Client: What surface of the target, a YolD-like protein from Virgibacillus, does this nanobody cover?

Consultant: Mainly one face of a helix, plus neighbouring loops, strands and a short helical turn. Every structure and outcome here is a prediction, with nothing measured.

Client: Here is the target: MSKDRGTIKWASLMLPEHVKLLQDMWRDDYRMSRPVLDSQETEMLNAQILEAFEYKSAISVSIYSDGTVINRLGIITKLDSQTNNVILQLTDSTQITIAFDDILSITIR
And the starting nanobody, our current lead: QVQLQESGGGLVQPGGSLRLSCAASGSTSIIYSTGWYRQPPGKQREWVATIGLFGRTFYADSVKGRFAISRDNAKNTVYLQMNDLKPEDTAVYYCNAKTRSSESWGQGTQVTVSS

The predicted pose of the binder on its target:
Amino acid sequence: MSKDRGTIKWASLMLPEHVKLLQDMWRDDYRMSRPVLDSQETEMLNAQILEAFEYKSAISVSIYSDGTVINRLGIITKLDSQTNNVILQLTDSTQITIAFDDILSITIR
Amino acid sequence: QVQLQESGGGLVQPGGSLRLSCAASGSTSIIYSTGWYRQPPGKQREWVATIGLFGRTFYADSVKGRFAISRDNAKNTVYLQMNDLKPEDTAVYYCNAKTRSSESWGQGTQVTVSS
């Protein structure tokens, strides 16, 4: 049985139902809920987004996606406050639409 | 600099409602945060509610569930709907707006909650 869920051990047999139970518990433990930004964090994020948009700065955007955080590099080309979306042009010139509620932080590069 | 004009204050009985308005003018700068503050008689100004660039809203614990902040982008106006008003809500209410370069305040509007 592989007894360790975080480190690959190549030598053990486990009962299938025990493996699935441990995997389900482990997956649930690592799945994060959507972080909720407070008023000051949201205000700072909005100011940073606006600055990056005005100067067309290259940024790294941290995005909440289905229980995890992913990062994208690009330039903000549009702020759409009616739909609450940000349009990010990636380095390969493709554009993605990011819901504001999914943006956790940005870093101006 | 953004100019802010509040309106909608007045005298109201406990349990009543008022809607405050904050109209913005005078600048093409993008406002990334608009908020309401209040100053009760003899006390310091305290935060009430905020609405951000993308519409996320925040409330002080004392007003959650009773007050609602909203925005009409076409009119450049932010509203504070105040329901189930209590005597402790009596204050001068101020609108605040932030741009990258400045922070602006309105002149204030009086709200009095009394029998």

Consultant: Numbering runs sequentially along each chain, without an antibody scheme, and mutations are always in the binder.

Client: Where does the K98Y candidate land relative to the current lead?

Consultant: Far below it, by prediction. K98 in CDR3 forms a salt bridge with target E43. Tyrosine cannot supply that charge, which may be why no reliable pose emerges.

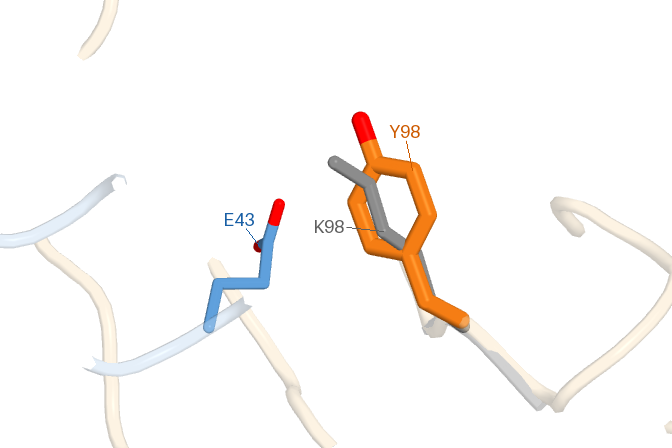
K98Y overlaid on the earlier pose near target E43, with the old side chain gray, the new one orange and target residues blue. Each close-up shows one of several predicted models, with close polar atoms joined by dashes; the discussion ignores those that don't recur across predictions.

Client: Does binding get worse or better with F58L?

Consultant: Much worse, most likely. F58 in CDR2 rests against target D38, S39 and T42. With leucine the placement becomes uncertain, suggesting this patch needs a broad ring.

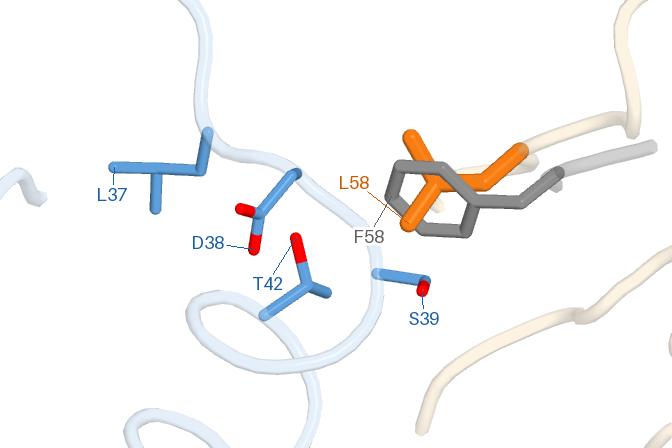
F58L beside target L37, D38, S39 and T42.

Client: Would R100S hurt binding?

Consultant: No, it should help, and it becomes the current lead. In CDR3, arginine touches target L50, E51 and Y55 and pairs with E54; serine just hydrogen-bonds to E54. Binder I30 gains target F53, while binder F54 loses L79. Perhaps shedding bulk lets the loops settle, though the contacts leave the gain unexplained.

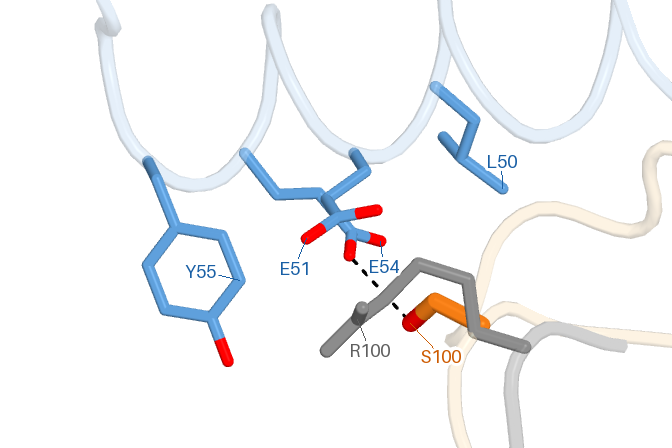
R100S with target L50, E51, E54 and Y55.

Client: Judge I30F: does binding drop?

Consultant: Yes, it is predicted to drop. I30 in CDR1 nestles against target L50 and F53. Phenylalanine trades those hydrophobic partners for charged E54, probably a poorer match.

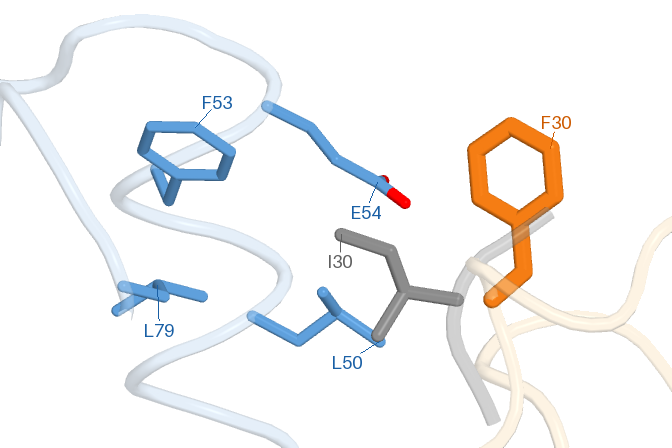
I30F near target L50, F53, E54 and L79.

Client: Where does G52Y with S101R land?

Consultant: Above the current lead in the predictions, so both carry forward. G52 in CDR2 only grazes target N46; tyrosine lies along T42, E43 and N46 and hydrogen-bonds to E43, which binder Y32 and S33 release. The backbones of binder L53 and F54 gain bonds to N46. In CDR3, position 101 goes from no steady contact to brushing target Y55. Filling the gap at 52 seems the likelier cause, but this pair cannot separate them.

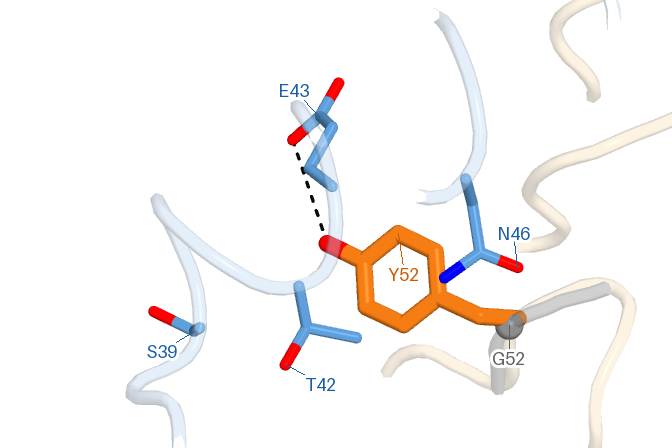
G52Y with target S39, T42, E43 and N46.

Client: On this new background, is I30F worse or better?

Consultant: Worse, most likely. Again the ring leaves target L50 and F53 for E54, suggesting isoleucine fits that spot better.

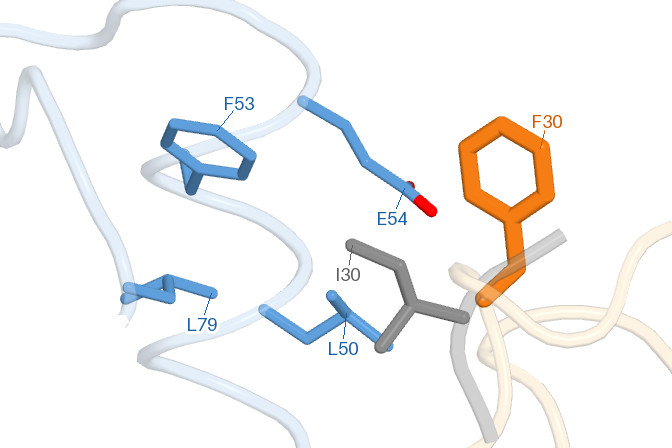
I30F beside target L50, F53, E54 and L79.

Client: Would L53F hurt?

Consultant: No, likely no real effect, so leucine stays. This CDR2 residue keeps its backbone bond to target N46 and its contact with S81, while the ring adds L50 and L79. The extra contact brings no predicted benefit.

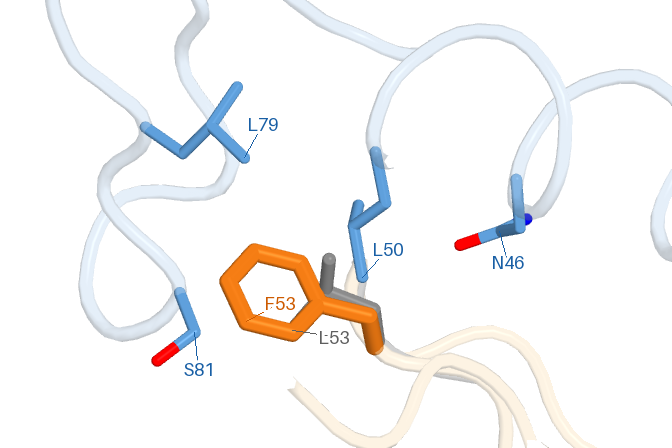
L53F among target N46, L50, L79 and S81.

Client: Judge F58Y: does binding drop?

Consultant: Yes, a drop is expected. The ring still covers target D38, S39 and T42, and tyrosine adds hydrogen bonds to T42 and the backbone of L37 and D38. Those may not repay the cost of stripping water from the hydroxyl.

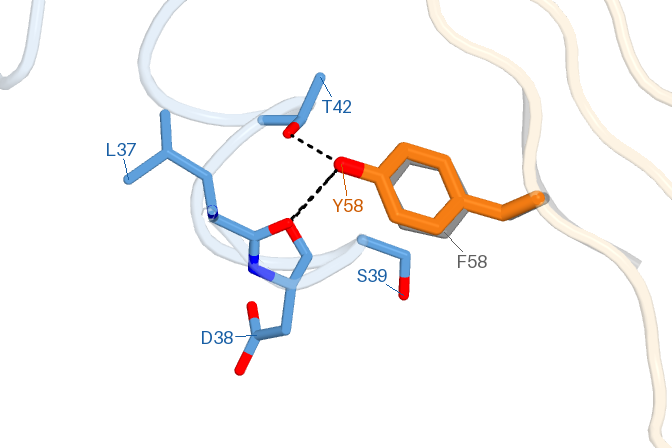
F58Y with target L37, D38, S39 and T42.

Client: Where does F54Y with K98R land?

Consultant: Far lower, as modelled. Binder F54 in CDR2 occupies a mostly hydrophobic pocket of target I49, L79, N84, V86 and F100, and binder K98 pairs with E43. The candidate has no dependable pose. A buried hydroxyl or a bulkier cation could be responsible.

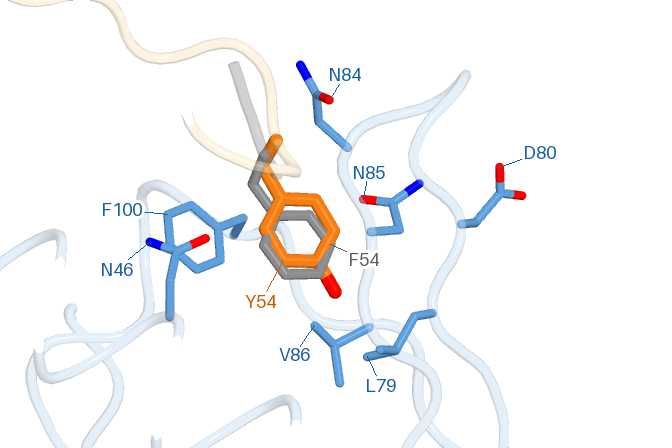
F54Y near target N46, L79, D80, N84, N85, V86 and F100.

Client: Is binding worse or better with Y52G and F54Q?

Consultant: Much worse, most likely. Glycine gives up tyrosine's hold on the target helix. Glutamine hydrogen-bonds to target N46 but retains only F100 from the pocket. Both losses plausibly matter.

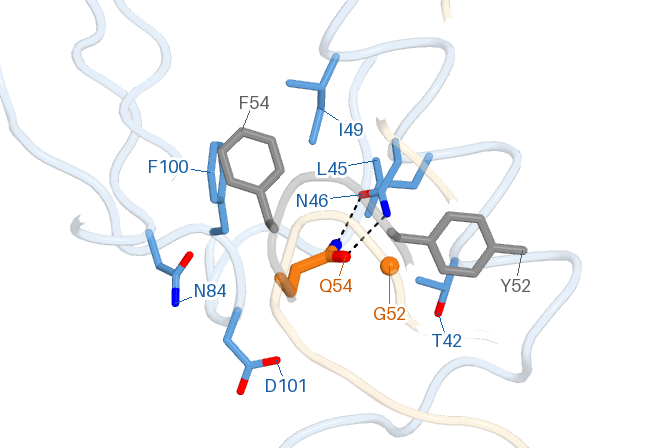
F54Q and Y52G with target T42, L45, N46, I49, N84, F100 and D101.

Client: Would Y32E hurt?

Consultant: Yes, it is predicted to hurt badly. Y32 in CDR1 spans target N46, A47 and L50; glutamate keeps only L50, and binder Y52 loses its bond to E43. A negative charge probably suits this acidic helix poorly.

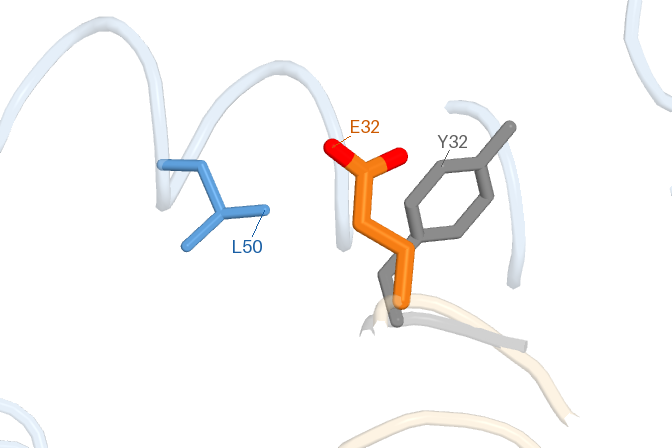
Y32E by target L50, with the old binder overlaid on the new pose.

Client: Judge Y52D with K98F: does binding drop?

Consultant: Yes, steeply in the predictions, and no convincing pose remains. Binder Y52 and K98 both engage target E43. The pair puts a like charge near it and removes its salt bridge, either of which could be costly.

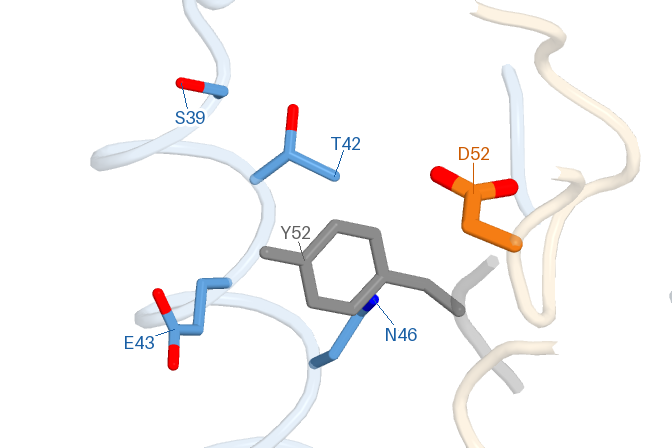
Y52D near target S39, T42, E43 and N46.

Client: Where does R56K land?

Consultant: Above the current lead, by prediction, and it takes over. Like arginine, lysine at this CDR2 position touches target T42 and forms a salt bridge with D101. Binder Y52 loses its hydrogen bond to E43, so the contacts do not explain the improvement.

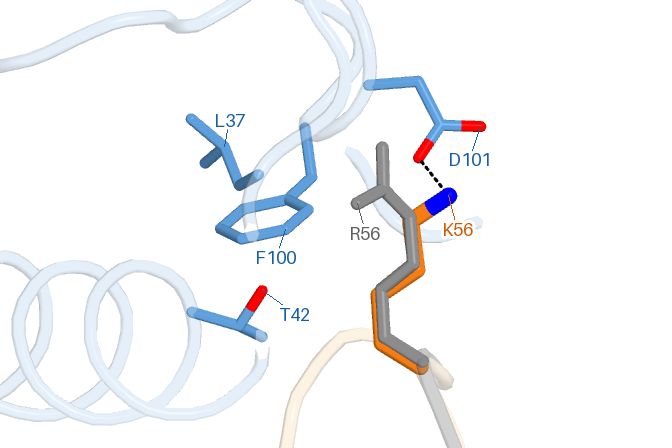
R56K with target L37, T42, F100 and D101.

Client: Is L53I with F58Y worse or better?

Consultant: Much worse, most likely. Isoleucine only skims target N46, S81 and N84, and binder positions 53 and 54 both lose their backbone bonds to N46. Tyrosine again adds bonds to target L37 and T42. F58Y is unfavorable alone on an earlier lead, and branching near the backbone at 53 may compound that.

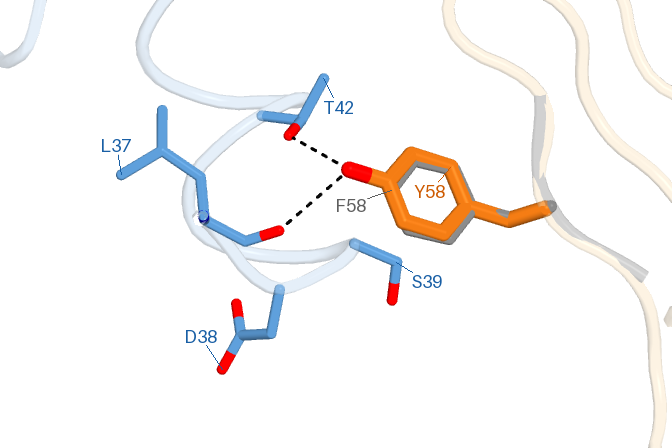
F58Y beside target L37, D38, S39 and T42.

Client: Would Y52H hurt?

Consultant: Yes, it is expected to. Histidine keeps target T42 and E43 but loses N46, and binder L53 slips off S81. The smaller, more polar ring seems to fill this space less well.

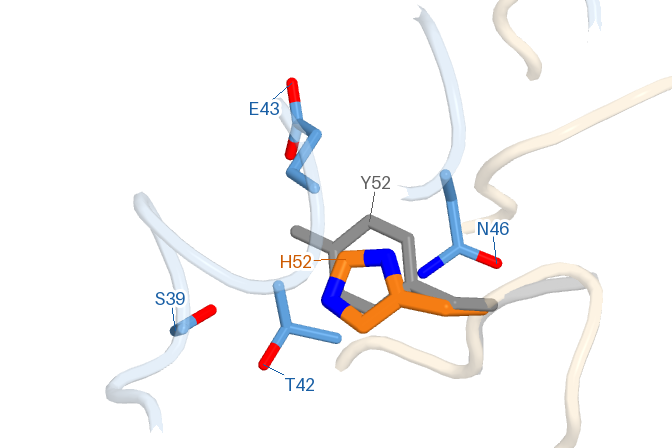
Y52H with target S39, T42, E43 and N46.

Client: Judge G55D: does binding drop?

Consultant: Yes, computed binding falls. G55 in CDR2 lightly brushes target N84. Aspartate hydrogen-bonds to it, but the backbone bonds from binder L53 and F54 to N46, and from F54 to N84, disappear. The loop may need glycine's flexibility.

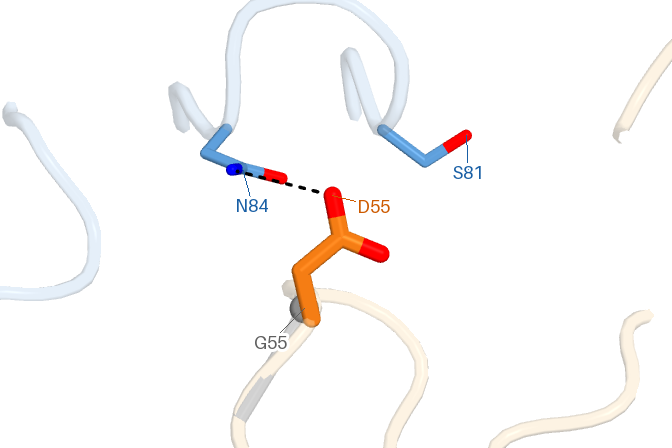
G55D near target S81 and N84.

Client: Where does Y52H with L53H land?

Consultant: Far below the current lead, as predicted. The histidines preserve their predecessors' contacts, and H53 adds target L50, but binder F54 loses L79. Contacts hardly explain so large a fall; burying two polar rings may contribute.

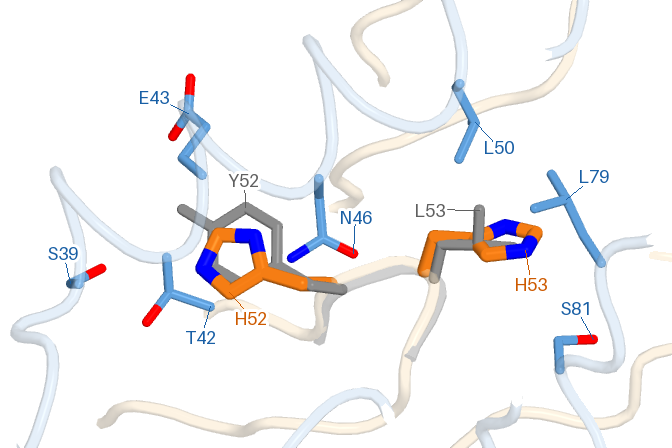
Y52H and L53H with target S39, T42, E43, N46, L50, L79 and S81.

Client: Is binding worse or better with Y32N?

Consultant: Much worse, most likely. Asparagine keeps target N46 but loses A47 and L50. Since this neutral residue suffers as glutamate does, the missing ring probably matters beyond charge.

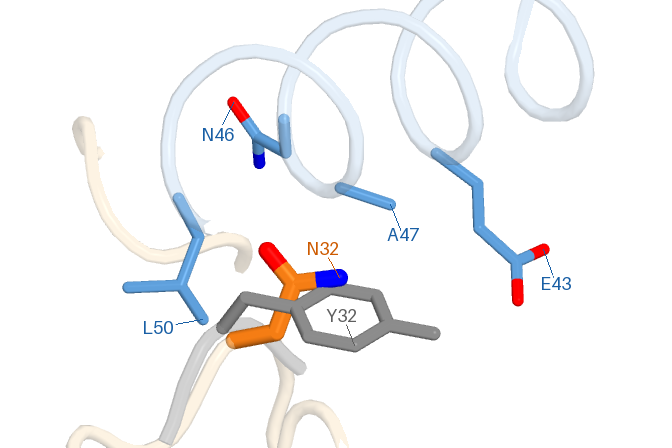
Y32N with target E43, N46, A47 and L50.

Client: Which design comes out best overall?

Consultant: The one carrying G52Y, R56K, R100S and S101R, predicted to bind far better than the start, with a confidently modelled interface: QVQLQESGGGLVQPGGSLRLSCAASGSTSIIYSTGWYRQPPGKQREWVATIYLFGKTFYADSVKGRFAISRDNAKNTVYLQMNDLKPEDTAVYYCNAKTSRSESWGQGTQVTVSS

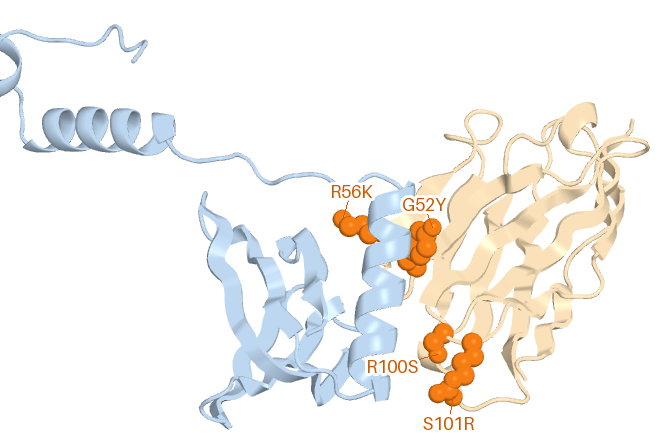
The final complex, target pale blue and binder pale orange, with side chains that differ from the start as orange spheres.

Client: So what does this target want from a binder?

Consultant: The predictions favor aromatic rings along the target helix: binder Y32 over N46, A47 and L50, Y52 over T42, E43 and N46, and F58 over D38, S39 and T42. Binder F54 fills the hydrophobic pocket, though it is only ever mutated alongside another residue, and I30 suits target L50 and F53. Leucine or phenylalanine serves at binder 53, with glycine at 55 apparently preserving the loop's backbone bonds.

For the target's acids, they favor lysines at binder 56 and 98, facing D101 and E43, and a small serine at 100, facing E54. They disfavor shrinking the rings, enlarging binder 30, adding acidic side chains at the positions tried, and putting a hydroxyl on F58. Extra contacts or hydrogen bonds alone do not ensure better predicted binding.